Target, an antibiotic biosynthesis monooxygenase from Gammaproteobacteria (possibly one domain of it): MLAVNVRFYVKPCEEDAVEERMKVFASECIDNEPGTNLYTVIKDKDGLGTIEIYEDMDAFRAHGVTPHHD

Starting binder, a nanobody: QVQLQESGGGLVQAGGSLRLSCAASGNISSILESGWYRQAPGKERELVASISRAGYIRYADSVKGRFTISRDNAKNTVYLQMNSLKPEDTAVYYCAALSVRPIGGGGNRYYVSFYWGQGTQVTVSS

Computed backbone of the complex, before any changes:
């Protein structure tokens, strides 16, 4: 299991819209990437980010380098 | 860092069709999602259709079955085919790109930004 914490830097006026679109993207990742065990958008006092859990390094690389298919 | 140019708007009678185009230039590889938004006078801008880098497509309920988003990767252009147009579709239509690019230094930190075209007016007369 590989855990990743990602931080997004977003203009304040765009933060809500970005959060909404990233939640859609997260849902697509879960639905279409077998090795992606968790992909969730977080919002805290420091801004937006994600917490992601992958089966292994190969699953992480597959997420990062290749697009999902329908 | 991403430039978007819309075209194809205009005046059309109800029941008619229009095709909008959005040509992208600049840092194309940073684009995670392209989309069409619209804003009618006195209303908030709303998502009409989106297409992700992977090709996943979503539509607003009000346009499902009438509008089709598509992409030509060779031309870096996203299209919105608008059929069976209604007066309530009258709005300025904006192309948008959601850009995700890494901050240098190898961390898990990214700039995430929207980029917008200038907008194209669509007017549907009854």
């Amino acid at each position: 299991m590989l855990a990743v914490n990602v931080r997004f830097y977003v203009k304040p006026c765009e933060e809500d819209a970005v959060e909404e679109r990233m939640k859609v993207f997260a849902s697509e990742c879960i639905d279409n990437e077998p090795g992606t065990n968790l992909y969730t958008v977080i919002k805290d006092k420091d801004g937006l980010g994600t917490i992601e859990i992958y089966e292994d390094m190969d699953a992480f690389r597959a997420h990062g380098v290749t697009p999902h298919h329908d | 860092q991403v430039q978007l140019q819309e075209s194809g708007g205009g005046l059309v009678q109800a029941g008619g069709s229009l095709r909008l185009s959005c040509a992208a230039s600049g840092n194309i590889s940073s684009i995670l999602e392209s989309g069409w938004y619209r804003q009618a006078p006195g209303k908030e801008r709303e998502l009409v259709a989106s297409i992700s880098r992977a090709g996943y497509i979503r539509y607003a309920d009000s346009v499902k079955g009438r509008f089709t988003i598509s992409r030509d990767n060779a031309k870096n252009t996203v299209y919105l085919q608008m059929n069976s147009l209604k007066p309530e579709d009258t709005a300025v239509y904006y192309c948008a790109a959601l850009s995700v690019r890494p901050i240098g230094g190898g961390g898990n930190r990214y700039y995430v930004s929207f980029y917008w075209g200038q907008g194209t007016q669509v007017t549907v007369s009854s």

Residues are numbered sequentially along each chain, without an antibody numbering scheme. All structures and outcomes here were computed, and none was measured.

The site combined an exposed strand with a helical face. Binder Asn108, Tyr110 and Val112, in CDR3, lay along target Val6 to Tyr9, pairing backbone to backbone with Arg7 and Tyr9. Binder Phe114 rested on target Glu14, Ala17, Val18 and Arg21. In CDR1, Leu32 touched target Met22 and Phe25, and Glu33 formed a salt bridge with target Arg21. In CDR2, Ser50 hydrogen-bonded to that same arginine, while Tyr56 and Arg58 met target Glu28 and its neighbors.

All replacements were in the binder. Each variant was made from, and compared with, the baseline: the best design up to that point.

## Variant 1

I103F and R109H, both in CDR3, were predicted to leave the stability of the complex about unchanged. Phe103 lay against target Tyr9 as isoleucine had. His109 kept the contacts with target Arg7 and Tyr9 and added a hydrogen bond to the latter, without evident benefit. The starting design remained the baseline.

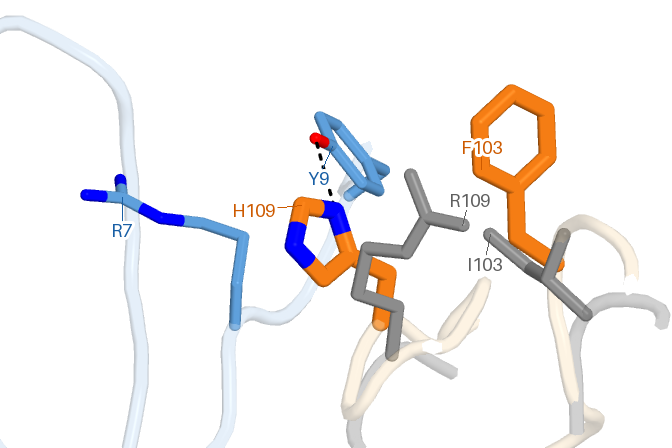
R109H and I103F beside target Arg7 and Tyr9, with old side chains in gray, new ones in orange and target residues in blue. Dashes in these pictures mark polar contacts in a single prediction; the text follows the consensus of the predictions, so the two can differ.

## Variant 2

E33L, Y56R, R58Y and Y111D together were predicted to destabilize the complex strongly. No reliable pose emerged, so the new contacts were unknown. The set removed the binder's partners in two salt bridges, Glu33 to target Arg21 and Arg58 to target Glu28, and put a charge where Tyr111 had touched target Tyr9.

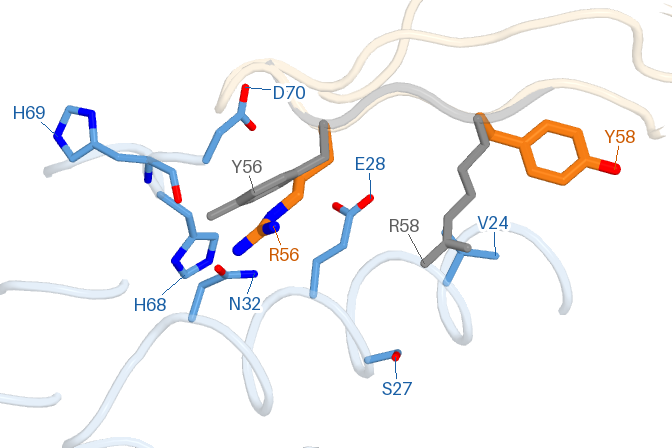
Y56R and R58Y, overlaid on the earlier pose, near target Val24, Glu28 and Asn32.

## Variant 3

Combining E33P with Y56E gave a large predicted destabilization, and the binder could not be placed with confidence. Proline cannot form a salt bridge with target Arg21, and a glutamate at binder position 56 might repel target Glu28. Either could have been responsible.

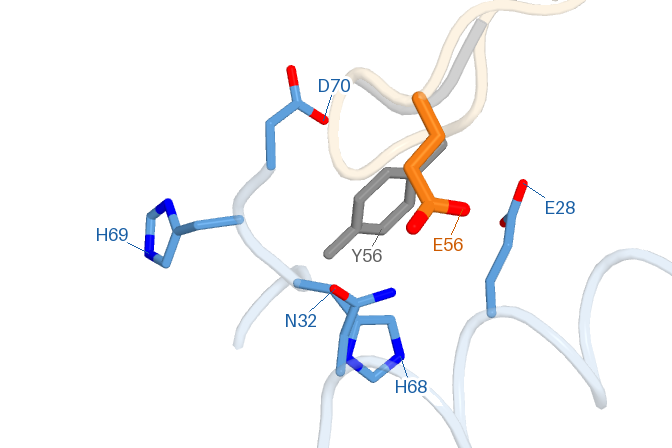
Y56E, overlaid on the earlier pose, near target Glu28 and Asn32.

## Variant 4

With E33H, Y110I, V112L and F114N, the complex was predicted to be far less stable. Its geometry was uncertain. The binder had given up the acid facing target Arg21 and altered three CDR3 side chains that covered a largely nonpolar surface, including target Val6, Phe8 and Val18.

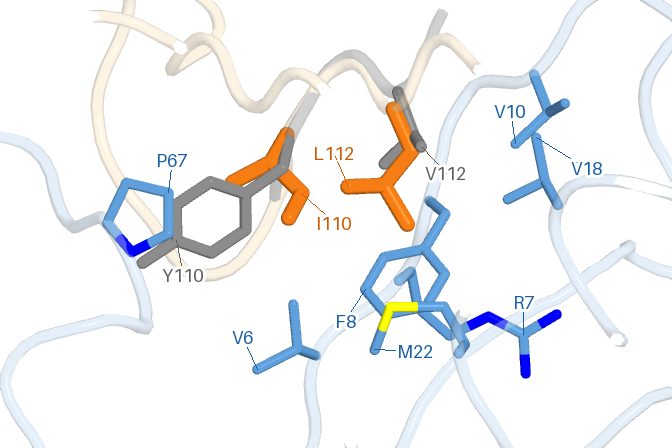
Y110I and V112L near target Val6, Phe8, Val18 and Met22.

## Variant 5

S50E, G55F, Y56V and Y110R were predicted to destabilize the complex greatly. Binder Glu50 turned a hydrogen bond with target Arg21 into a salt bridge, and Arg110 preserved the strand pairing and the contacts with target Val6 and Phe8. However, binder Val56 no longer reached target Asn32, Phe55 found no lasting partner, and Arg109 left target Arg7. The extra salt bridge did not rescue the set.

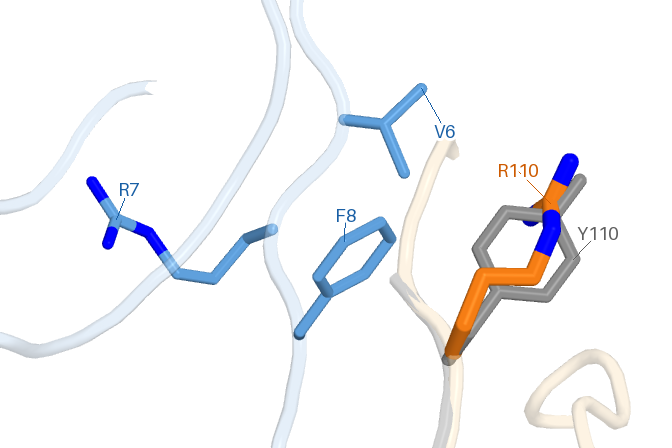
Y110R beside target Val6, Arg7 and Phe8.

## Variant 6

The set Y56F, R109W, Y110H and V112L was predicted to destabilize the complex. Binder Phe56 and His110 retained their predecessors' contacts, Trp109 traded target Tyr9 for Phe8 and Asp46, and Leu112 additionally reached target Met22. Meanwhile binder Leu32 lost target Phe25, and Phe114 lost target Arg21. Added bulk along the strand may have disturbed the fit on the helix.

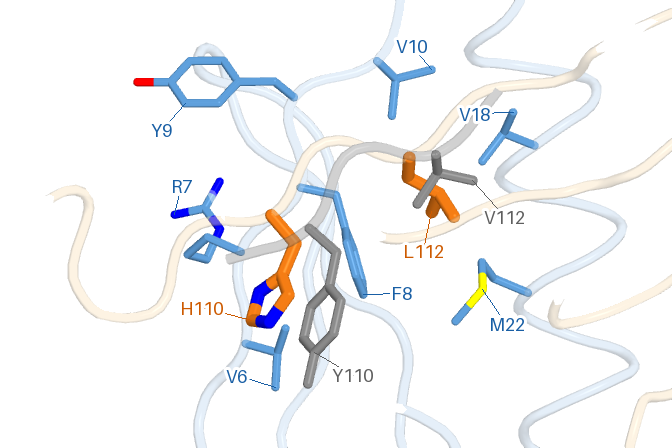
Y110H and V112L near target Val6, Phe8, Val18 and Met22.

## Variant 7

E33D, S50G, Y110T and Y111F brought a steep drop in predicted stability. Binder Asp33 still paired with target Arg21 but sat near the like charge of target Glu28, which lost its salt bridge to binder Arg58. Gly50 had no hydroxyl to offer target Arg21, and the small Thr110 no longer covered target Val6. Phe111 kept its contact with target Tyr9.

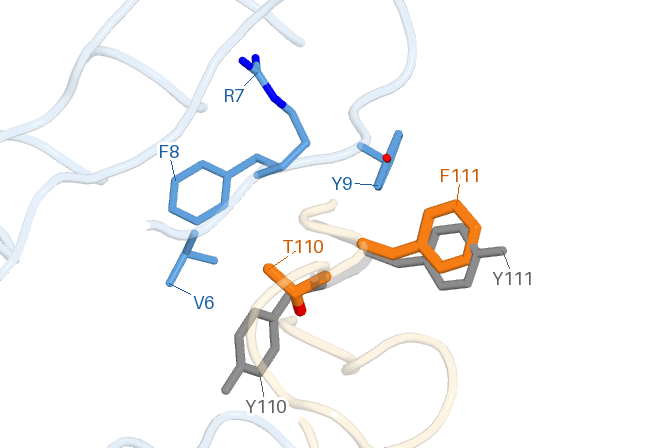
Y110T and Y111F along target Val6 to Tyr9.

## Variant 8

A54Y, G55D, L98I and R109K were predicted to have little net effect. Unlike alanine, binder Tyr54 reached target Phe25, Glu28, Cys29 and Asn32, and hydrogen-bonded to the target's own Glu33. Binder Asp55 made no persistent contact. Ile98 settled against target Arg21 while Phe114 lost it, and Lys109 gave up target Arg7. Gains and losses may have cancelled, and the baseline was retained.

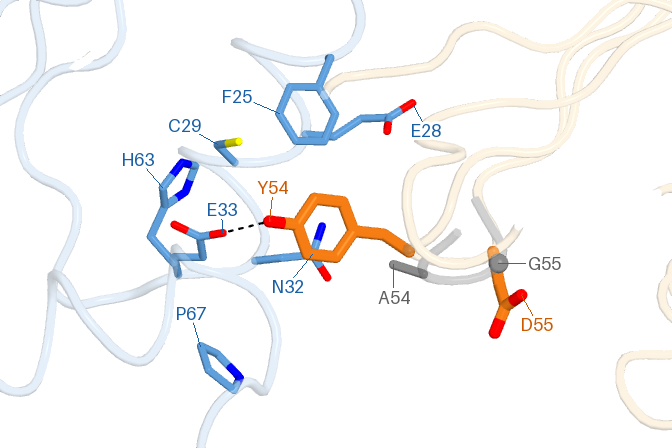
A54Y and G55D near target Phe25, Glu28, Cys29, Asn32 and Glu33.

## Variant 9

Y110L with V112Q was predicted to destabilize the complex severely, leaving no dependable pose. Both original residues had paired with the target strand and touched its Phe8. A polar glutamine probably suited the nonpolar patch of target Phe8 and Val18 poorly, though its effect could not be separated from the leucine's.

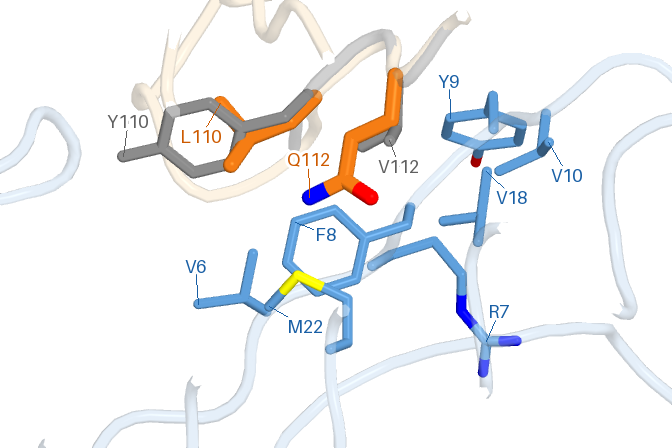
Y110L and V112Q near target Val6, Phe8 and Val18.

## Variant 10

Predicted stability fell with L32I, A54L, I103L and F114Y. Binder Ile32 lost leucine's contacts with target Met22 and Phe25, and Tyr114 no longer rested on target Arg21. Leu54 only grazed the target, while Leu103 stayed on target Tyr9. Binder Arg58 also came close to target Arg21, a possible source of repulsion.

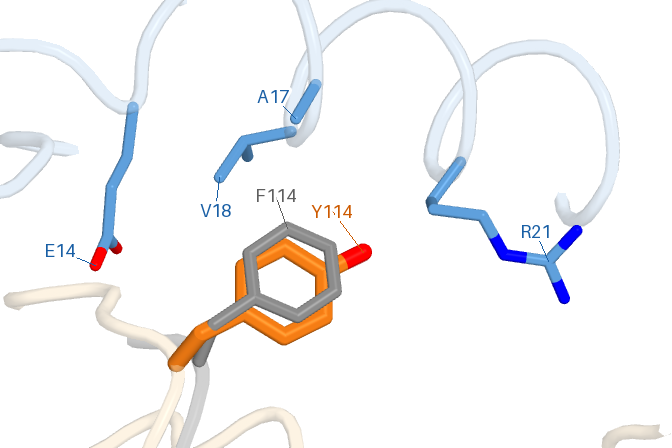
F114Y beside target Glu14, Ala17, Val18 and Arg21.

## Variant 11

Y56R, R58Y, R109Y and Y110V left the predicted stability essentially as it was. Binder Tyr58 had no stable contact, while Arg56 touched target Glu28, perhaps partly making up for the lost salt bridge. Tyr109 and Val110 preserved the strand contacts, so position 110 did not strictly need a ring. Variant 2 had shared both CDR2 replacements, which cast suspicion on its E33L or Y111D. The baseline did not change.

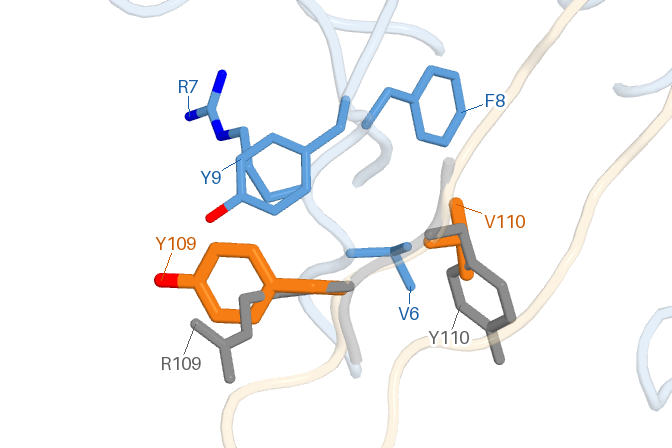
Y110V and R109Y along target Val6 to Tyr9.

## Variant 12

Y56I, R58Y, S113Y and F114W were predicted to be strongly destabilizing. No trustworthy arrangement was found. The binder lost its arginine opposite target Glu28, this time with no other positive charge introduced, and the two larger CDR3 rings may have crowded the helix around target Glu14 and Val18.

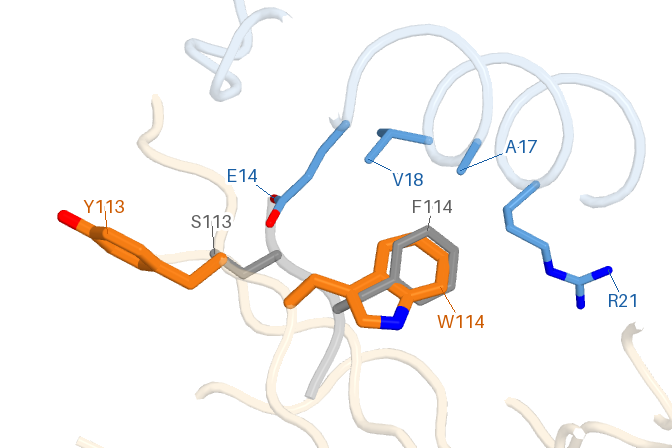
F114W and S113Y near target Glu14, Ala17, Val18 and Arg21.

## Variant 13

A much less stable complex was predicted for R58T, L98F, Y110D and F114H. Without a credible pose, explanations were tentative. Binder Asp110 would put a short, charged group against target Val6 and Phe8, Thr58 could not form the salt bridge with target Glu28, and His114 would offer target Val18 a more polar ring.

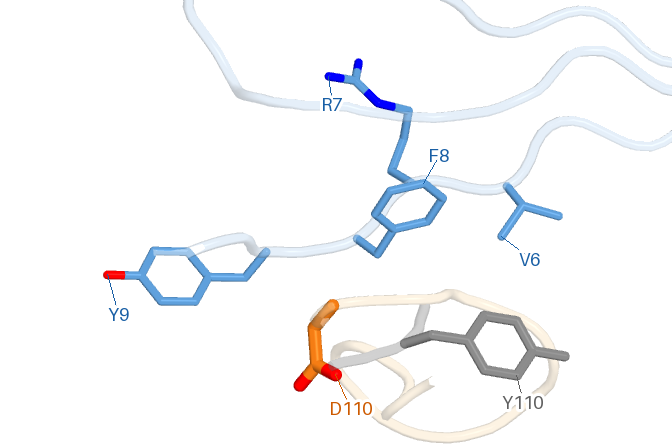
Y110D along target Val6 to Tyr9.

## Variant 14

Y56L and L98Y were predicted to destabilize the complex heavily, and the binder's position was unresolved. Binder Leu98 had only skimmed target Val18, Arg21 and Met22, but there may have been no room for tyrosine. Removing the ring that lay on target Glu28 and Asn32 was another possible cause.

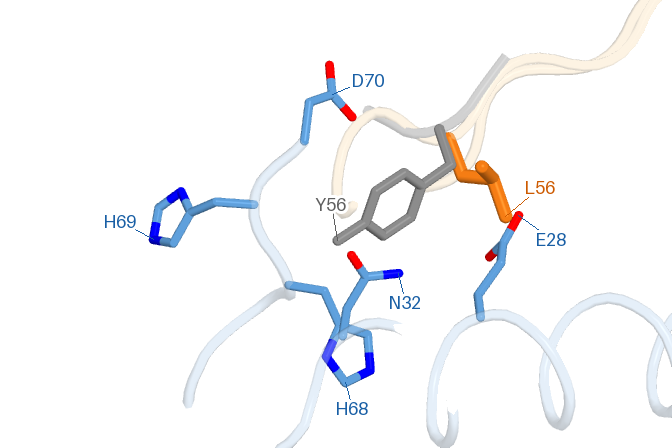
Y56L, overlaid on the earlier pose, near target Glu28 and Asn32.

## Variant 15

Y56F and Y111R were predicted to stabilize the complex. Binder Phe56 still lay on target Glu28 and Asn32, suggesting that the hydroxyl was dispensable. Arg111 took over the contact with target Tyr9, a ring that arginine can stack against, while Arg109 lost target Arg7. The contacts did not explain the gain. This variant became the baseline, carrying both replacements forward.

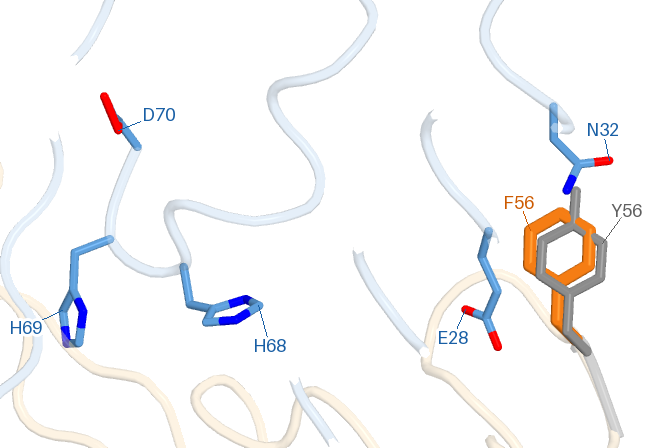
Y56F beside target Glu28 and Asn32.

## Variant 16

S30Q and V100Q were predicted to destabilize the new baseline's complex. Binder position 30, in CDR1, had no consistent contact before or after. In CDR3, Gln100 lost valine's contact with target His68 and only brushed target Phe8. Binder Leu32 also came away from target Met22 and Phe25, hinting at an indirect effect on the loops.

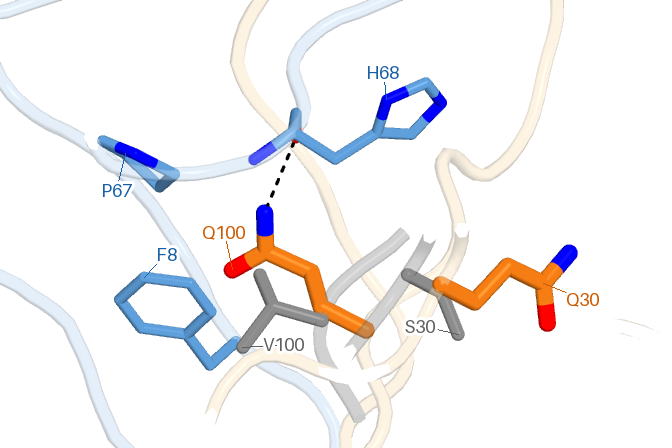
V100Q and S30Q, with target Phe8, Pro67 and His68.

## Variant 17

Together, L32Q, P102D, I103V and Y110R were predicted to stabilize the complex. Binder Arg110 kept the strand pairing and the contacts with target Val6 and Phe8, and now reached target Val65, hydrogen-bonded to Tyr39 and formed a salt bridge with Glu52. Its long stem could cover nonpolar residues while its charged tip found polar partners.

Binder Gln32 retained target Phe25 but not Met22, Asp102 grazed target Val65 and His68, and Val103 stayed on target Tyr9. Arg110 was a plausible source of the gain, but it had not made these new contacts in variant 5, so its surroundings probably mattered. All four replacements entered the baseline.

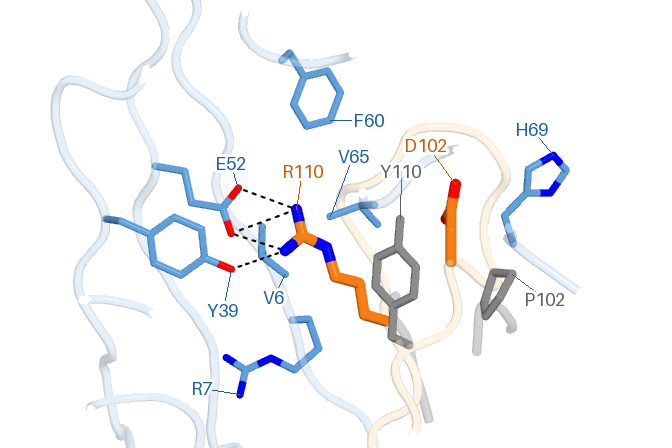
Y110R and P102D near target Val6, Tyr39, Glu52 and Val65.

## Variant 18

V103D and F114L were predicted to destabilize the complex sharply. Binder Asp103 scarcely met target Tyr9. Leu114 kept the backbone hydrogen bond to target Glu14 and still touched Ala17 and Val18, but no longer lay against Glu14 or Arg21. Reduced coverage of both strand and helix probably explained the loss.

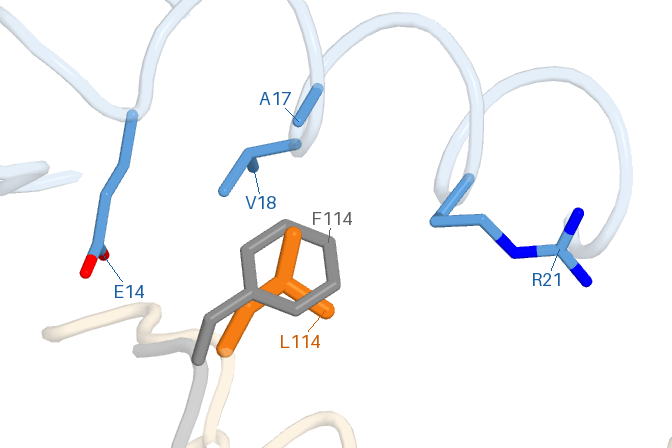
F114L beside target Glu14, Ala17, Val18 and Arg21.

## Variant 19

Q32L, R58Y, D102P and R110Y, three of them reversions, produced a large predicted destabilization. The pose shifted. Binder Leu32 regained target Met22, and Pro102 only grazed target Asp70. Tyr110 hydrogen-bonded to the backbone of target Pro67 but lacked arginine's links to Tyr39, Glu52 and Val65. Binder Tyr58 lost target Val24 and Glu28, and Phe114 lost target Arg21. Giving up two salt bridges at once was a likely cause.

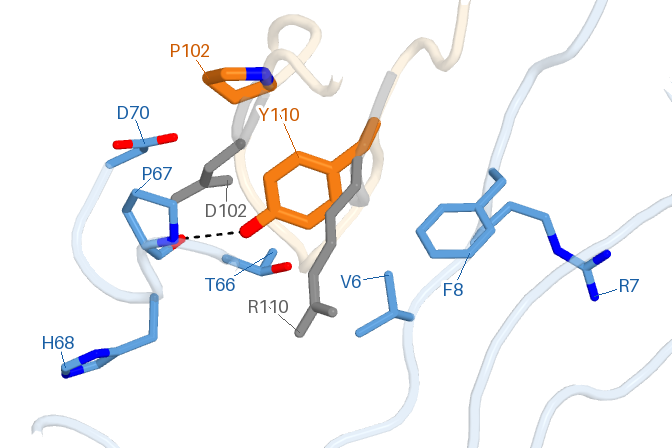
R110Y and D102P near target Val6, Phe8, Pro67 and Asp70.

## The final design

Variant 17 was the best overall, with a confidently modelled interface and a complex predicted to be far more stable than the starting one. It carried L32Q, Y56F, P102D, I103V, Y110R and Y111R.

Final sequence: QVQLQESGGGLVQAGGSLRLSCAASGNISSIQESGWYRQAPGKERELVASISRAGFIRYADSVKGRFTISRDNAKNTVYLQMNSLKPEDTAVYYCAALSVRDVGGGGNRRRVSFYWGQGTQVTVSS

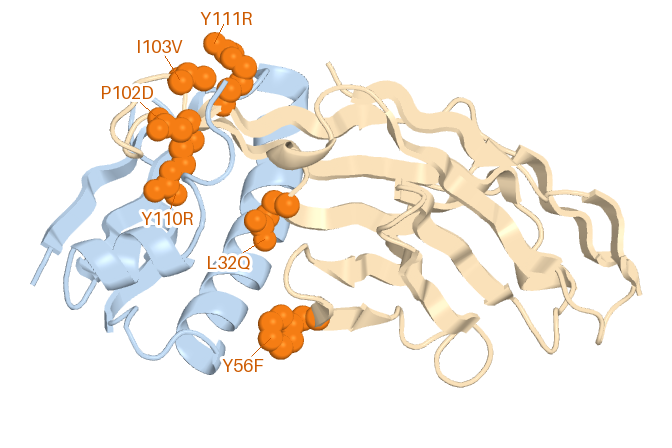
The whole final complex, with the target in pale blue, the binder in pale orange and side chains that differ from the start as orange spheres.

## What the target wants

Because replacements always came in groups, preferences at single positions remained inferences. The predictions favored a CDR3 that paired with the backbone of target Arg7 and Tyr9 through binder positions 108, 110 and 112. At 110, they favored an arginine placed to reach past target Val6 and Phe8 to Tyr39 and Glu52. They also favored a compact valine at 112 against target Phe8 and Val18, phenylalanine at 114 spanning target Glu14 to Arg21, and a nonpolar residue at 103 on target Tyr9. Binder position 109 appeared more tolerant.

On the helical face, the predictions favored binder Glu33 and Ser50 engaging target Arg21, an aromatic ring at 56 over target Glu28 and Asn32, and Arg58 pairing with target Glu28, although one variant lost the last two without net cost.

Every variant that replaced binder Glu33, Val112 or Phe114 was predicted to destabilize the complex, as was every one with an acid at 56, 103, 110 or 111 or a ring at 98. The predictions favored avoiding those changes, and preserving the fit on both strand and helix over simply adding contacts.